# Designing a nanobody against a Rhodobacterales response regulator receiver protein

This mostly helical site on a response regulator receiver protein from Rhodobacterales posed a mixed chemical problem. A tryptophan and several alanines lay among charged and polar groups, so a binder had to cover nonpolar surface without stranding groups that need hydrogen bonds. All structures and outcomes here were computed, and none was tested experimentally.

Target sequence: MTKVLIVDDSPEDTEMLRRFCSELPSCVIETAASGSEGVARFEKWHADCVLLDYHLADNNGLSVLADLKARDPFVPVIVLSGRGSEELAAATMKAGATRYLTKRGLSLDMLRTAIEASIRWMQHAALSQRK

Starting nanobody: DVQLVESGGGLVQPGGSLRLSCAASGRTSSIKVMGWFRQAPGKEREFIGAILLSGGFTYYALSEYGRFTISRDNSKNTLYLQMNSLRPEDTAVYYCAAAREVIGVAESFFDYWGQGTLVTVSS

Here is the predicted structure of the unmutated complex.
Amino acid sequence: MTKVLIVDDSPEDTEMLRRFCSELPSCVIETAASGSEGVARFEKWHADCVLLDYHLADNNGLSVLADLKARDPFVPVIVLSGRGSEELAAATMKAGATRYLTKRGLSLDMLRTAIEASIRWMQHAALSQRK
Amino acid sequence: DVQLVESGGGLVQPGGSLRLSCAASGRTSSIKVMGWFRQAPGKEREFIGAILLSGGFTYYALSEYGRFTISRDNSKNTLYLQMNSLRPEDTAVYYCAAAREVIGVAESFFDYWGQGTLVTVSS
């Protein structure tokens, strides 16, 4: 069972992401409409992967990303934005994002691959760290 | 300590292919991950992909859309980057990097760096 937390304050974007995540085998989805709700939900319901919108009304994505990584440094966080920039991509990756994606042109296959690859990478990374 | 030396850079035409190599030497037994980064003129250094030395599991940035492949020769501590369908925007200095811990894929998590090899994609 794969637990995915979506942190996005857009109902339309949340529904799109939920539909994409439903294609994952045995996937359970939780959503949060704000950064503070997202962090609180993660503390109670440890997601295997977080889809994090960069532009949240109550907080920016970098602050939320830092809070999530403080709770679990091996949690894969995929940061999404409506329009990307090289500077934004660099900043999110430096802050510990596993991957950065733009919503423009995002396909089901791109998101599925990103989630599966990020989970597998961080799982293997955690095992390698213990050795 | 660990030394990384890249080779294989050069001039290539658009649509062409190039294979980069990275030889690791020194105290390589403590390294858990190796990876490739690149830096185009005037831009931030960006992650291309990485490989876990235990098990050989690979992870790629999506920006290359499957054009690049990372592999290694375990017996020689050599990391490769196969680059296909090259474009002018792939012109950059390519860096090999290695880390003792696998925390993340940002450049700040890598402990050792090569000096880089220049790849120029131009007709």

Residues are numbered sequentially along each chain, not by an antibody scheme. Initially, all three binding loops (CDR1, CDR2 and CDR3) met target Trp121, while the nanobody framework reached target Glu86, Ala90, Lys94 and Arg99. Each step edited the running best nanobody, and edits were carried forward only where stated.

Step 1. V105P and E107P changed CDR3, where valine lay against target Trp121 and glutamate grazed target Lys94. Due to these edits, the predicted interaction was undermined. No reliable pose emerged, perhaps because two prolines constrained the loop unfavorably.

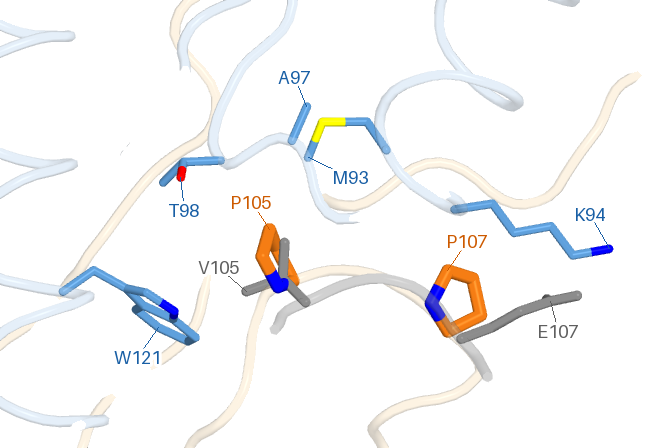
V105P and E107P near target Lys94 and Trp121, with old side chains gray, new ones orange and target residues blue. The close-ups each come from a single predicted structure, whose polar contacts are dashed; the text follows the consensus of the predictions, so the two can differ.

Step 2. S54G and Y59E altered CDR2. The serine skimmed target Ser128, while the tyrosine contacted target Ala117 and Trp121 and hydrogen-bonded to target Arg99 and the Thr98 backbone. When binding was modelled, the variant bound less strongly than the running best. Its placement was uncertain, but glutamate probably could not replace the ring's packing.

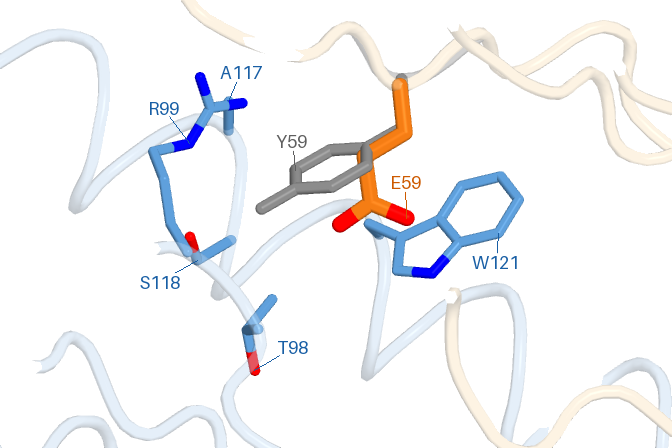
Y59E, overlaid on the earlier pose, beside target Thr98, Arg99 and Trp121.

Step 3. L52E and Y59N replaced a CDR2 leucine touching target Trp121 and His124, along with the same tyrosine. As a variant of the running best, this was a weaker predicted binder. Its contacts were unresolved, though both edits plausibly stripped nonpolar cover from the tryptophan.

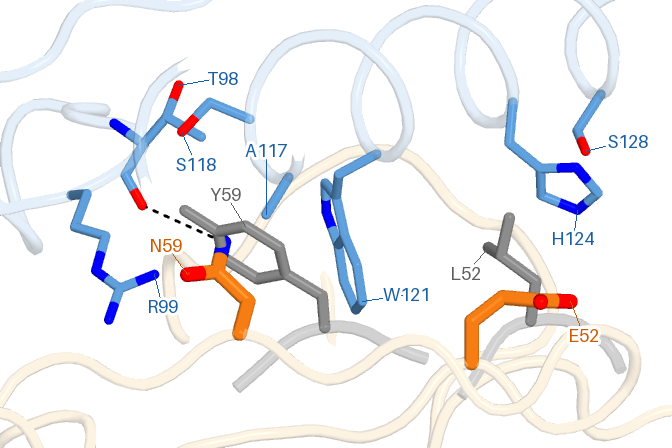
L52E and Y59N near target Arg99, Trp121 and His124.

Step 4. T58E changed a CDR2 threonine at the edge of target Trp121, and A106L a CDR3 alanine resting on target Lys94. Due to this pair, the computed interaction was weakened. No dependable pose resulted; leucine may have been too bulky, or the added charge poorly placed.

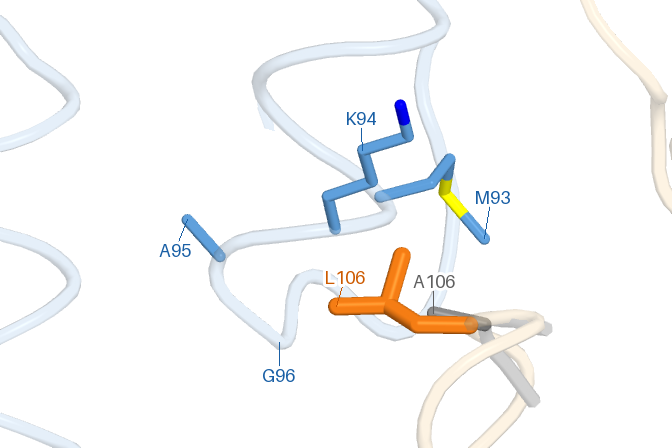
A106L, overlaid on the earlier pose, beside target Met93 and Lys94.

Step 5. In CDR2, L52I reshaped the leucine against target Trp121 and His124, and G55D replaced a glycine with no lasting contact. The variant was predicted to bind more strongly than the running best, and both edits were kept. Binder Ile52 retained the packing, while binder Asp55 formed a salt bridge with target Arg120 and a hydrogen bond to target His124. Elsewhere, binder Val102 gained contact with target Trp121, and binder Glu44 left target Ala90. The new polar pairings likely helped, although neither edit was tested alone.

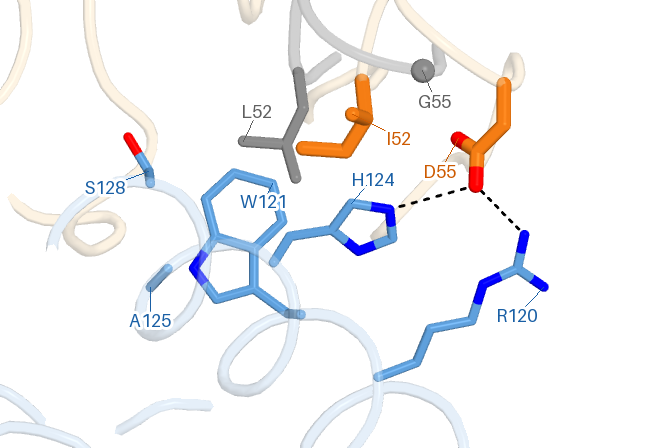
L52I and G55D near target Arg120, Trp121 and His124.

Step 6. A50M enlarged a CDR2 alanine against target Trp121. V102Q replaced a CDR3 valine that touched target Trp121, His124 and Ala125 and made a backbone hydrogen bond to target Ser128. This variant was a far weaker predicted binder. It could not be placed reliably; crowding by methionine or glutamine's polarity may have been responsible.

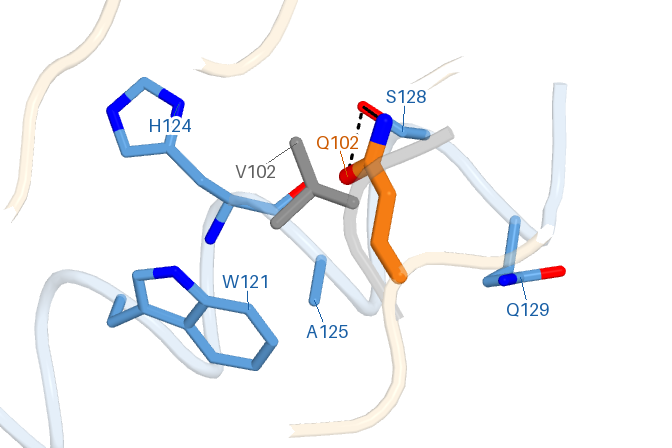
V102Q near target Trp121, His124 and Ala125.

Step 7. V102A shortened that valine, and I103F replaced its neighbor, which only brushed target Trp121, Met122, Ala125 and Gln129. Due to these edits, the modelled interaction was severely undermined. The pose was unclear, but alanine may have left a gap that the adjacent ring could not fill.

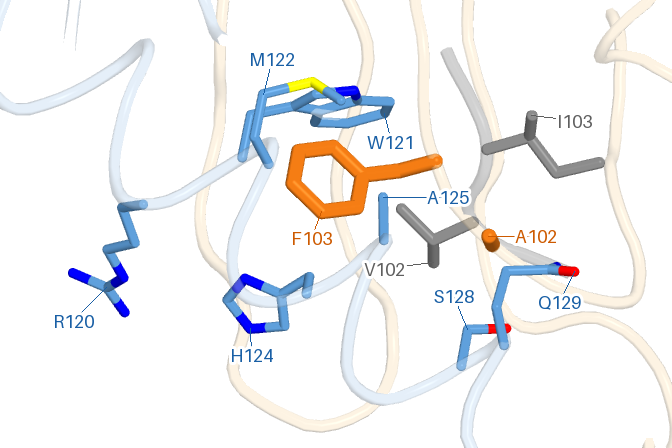
V102A and I103F, overlaid on the earlier pose, near target Trp121, Met122 and Ala125.

Step 8. F57V removed a CDR2 ring spanning target Ala117, Arg120, Trp121 and His124, while V105N replaced a CDR3 valine touching target Met93 and Trp121. In the prediction, the variant bound far less strongly than the running best. No contacts could be trusted, but both edits probably sacrificed nonpolar packing.

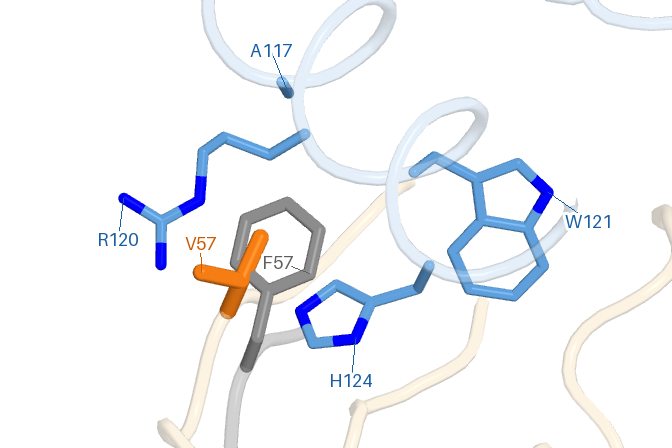
F57V beside target Ala117, Arg120, Trp121 and His124.

Step 9. Y59L replaced the tyrosine, which by now also hydrogen-bonded to target Ser118, and G104K a CDR3 glycine grazing target Trp121. This variant was a much weaker predicted binder and had no settled pose. Leucine's inability to make the tyrosine's side-chain hydrogen bonds may have mattered, as may lysine's bulk.

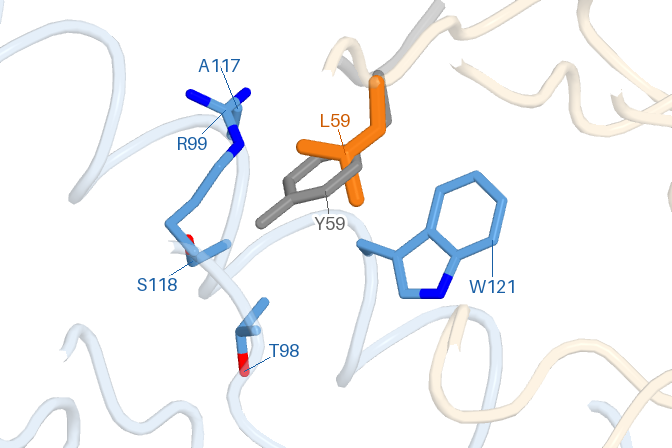
Y59L near target Thr98, Arg99 and Ser118.

Step 10. I52Y and F57W enlarged two CDR2 residues that both lay against target Trp121 and His124. Due to this pair, the predicted interaction was greatly weakened. No clear pose formed, possibly because the larger rings competed for space along the helix.

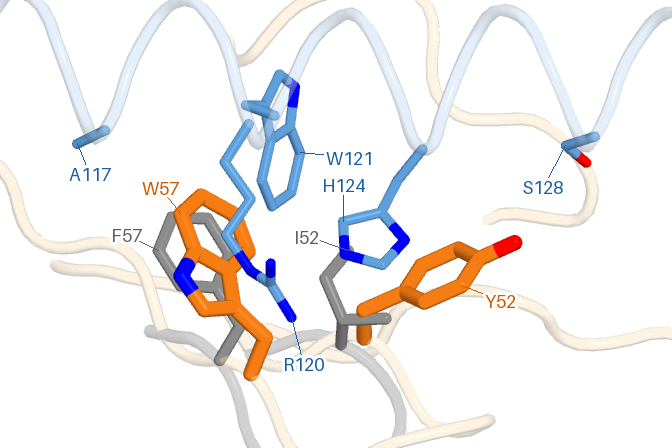
I52Y and F57W near target Arg120, Trp121 and His124.

Step 11. Y59W changed the tyrosine bonded to target Thr98, Arg99 and Ser118, and I103Y the CDR3 isoleucine skimming the target helix. When binding was modelled, the variant bound much less strongly than the running best. Its contacts were uncertain. Tryptophan is aromatic, but its size and missing hydroxyl may have spoiled the fit.

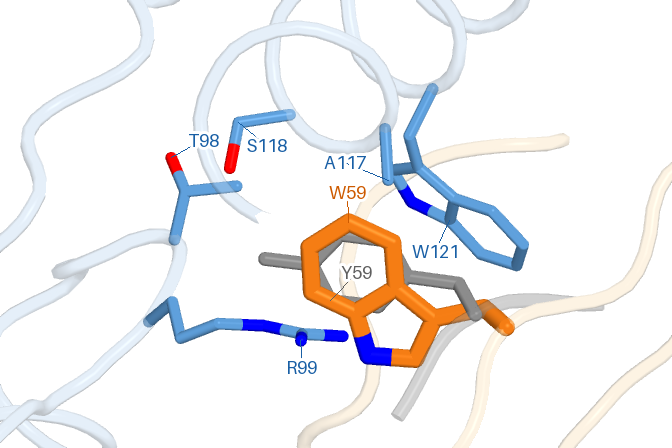
Y59W near target Thr98, Arg99, Ser118 and Trp121.

Step 12. V102I extended the valine on target Trp121, His124 and Ala125, and I103K replaced its loosely engaged neighbor. As a variant of the running best, this was a stronger predicted binder, and both edits were carried forward. Binder Ile102 kept those partners without the backbone bond to target Ser128, and the backbone of binder Lys103 hydrogen-bonded to target Trp121. Fuller packing or a small loop shift could explain the gain; lysine's charge had no evident partner.

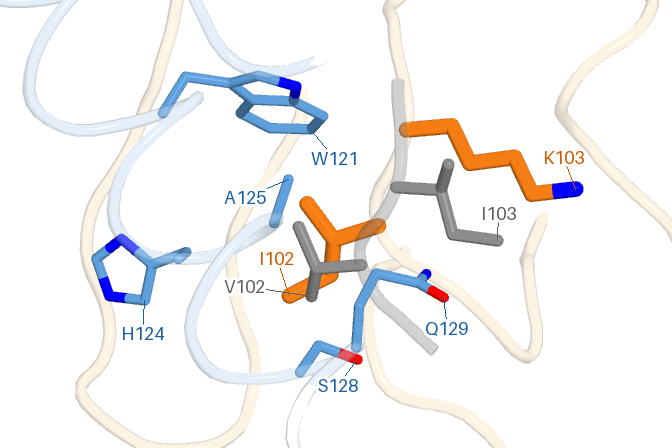
V102I and I103K near target Trp121, His124 and Ala125.

Step 13. E101R reversed the charge of a CDR3 glutamate hydrogen-bonded to target Ser128 and Gln129, and I102D replaced the isoleucine on target Trp121, His124 and Ala125. Due to these edits, the computed interaction was severely undermined. No reliable pose remained, and burying aspartate against nonpolar surface was a likely cost.

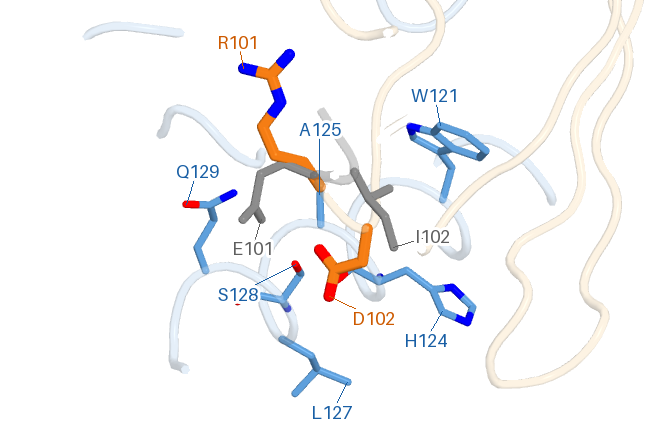
E101R and I102D, overlaid on the earlier pose, near target Trp121, Ser128 and Gln129.

Step 14. K32G removed a CDR1 side chain that scarcely reached target Ser128, and I102G removed the same helix-packing isoleucine. The variant was expected to bind far less strongly than the running best. Its placement was unresolved; lost packing and looser loops were both plausible causes.

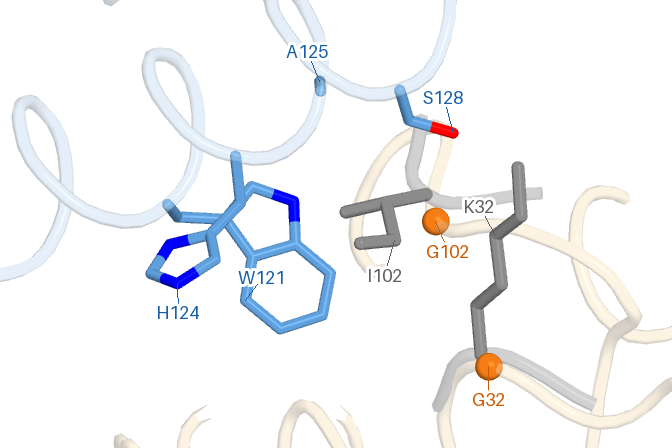
K32G and I102G, overlaid on the earlier pose, near target Trp121, Ala125 and Ser128.

Step 15. I52P and F57L changed the CDR2 pair covering target Trp121 and His124. This variant was a far weaker predicted binder, with no trustworthy pose. Proline may have distorted the backbone, while leucine lacked phenylalanine's broad face.

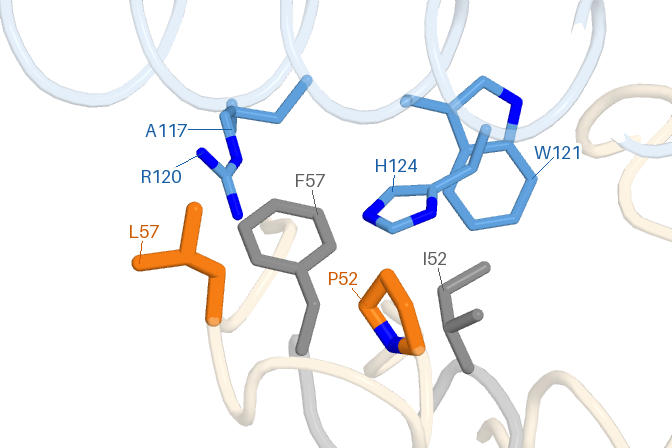
I52P and F57L near target Arg120, Trp121 and His124.

Step 16. In CDR3, G104P replaced the glycine grazing target Trp121, and S108Q a serine with no persistent contact. Due to these edits, the predicted interaction was greatly reinforced, and both were kept. Binder Pro104 rested on target Gly96, while binder Gln108 lay against target Lys94 and hydrogen-bonded to its backbone. Binder Ile102 also reached target Ser128. The salt bridge to target Arg120 disappeared, as did contacts from binder Phe57 to target Ala117 and binder Val105 to target Met93. A stiffer loop with new footholds probably outweighed those losses.

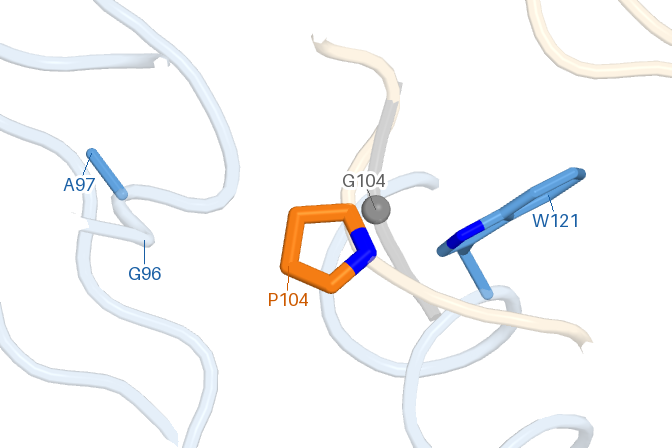
G104P beside target Gly96, Ala97 and Trp121.

Step 17. I52F enlarged the isoleucine on target Trp121 and His124, and P104G reverted the proline on target Gly96. In the prediction, the variant bound far less strongly than the running best. Binder Phe52 kept the same partners, but binder Gly104 merely brushed target Trp121, and binder Glu44 lost a contact it had regained with target Ala90. This was consistent with a useful role for proline, though phenylalanine's bulk may also have hurt.

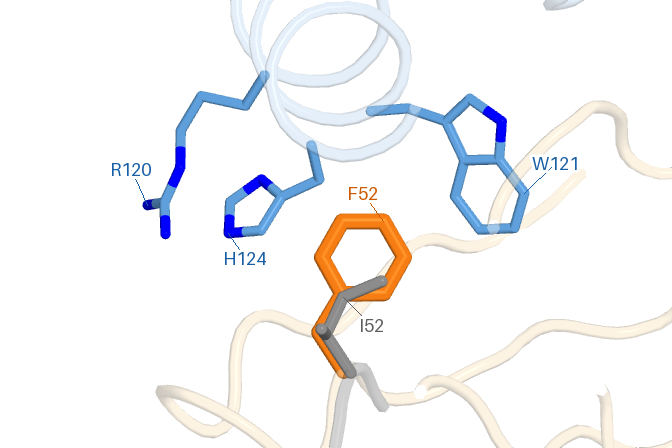
I52F near target Arg120, Trp121 and His124.

The overall best design came from step 16 and carried L52I, G55D, V102I, I103K, G104P and S108Q. Its interface was modelled confidently, and its predicted binding was far better than that of the start.

Final sequence: DVQLVESGGGLVQPGGSLRLSCAASGRTSSIKVMGWFRQAPGKEREFIGAIILSDGFTYYALSEYGRFTISRDNSKNTLYLQMNSLRPEDTAVYYCAAAREIKPVAEQFFDYWGQGTLVTVSS

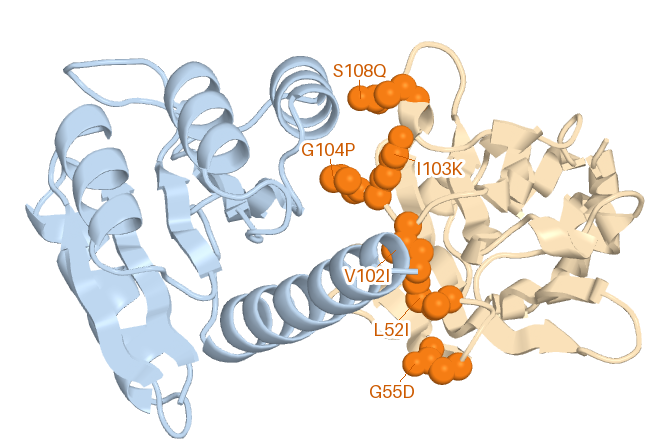
The final complex, with the target pale blue, the binder pale orange and side chains that differ from the start as orange spheres.

The predictions favored a close-fitting nonpolar surround for target Trp121, supplied by binder Val33, Ala50, Ile52, Phe57, Tyr59, Ile102 and Val105. Because edits came in pairs, individual preferences remained inferences. On the binder, they pointed to branched aliphatic side chains at 52, 102 and 105, phenylalanine at 57, and tyrosine at 59 for both packing and hydrogen bonding. Around that core, they favored binder Asp55 facing target His124, binder Glu101 facing target Gln129, and binder Pro104 with Gln108 against target Gly96 and Lys94. They argued against replacing binder Phe57 or Tyr59, putting aromatic rings at 52 or 103, and making 102 smaller or polar.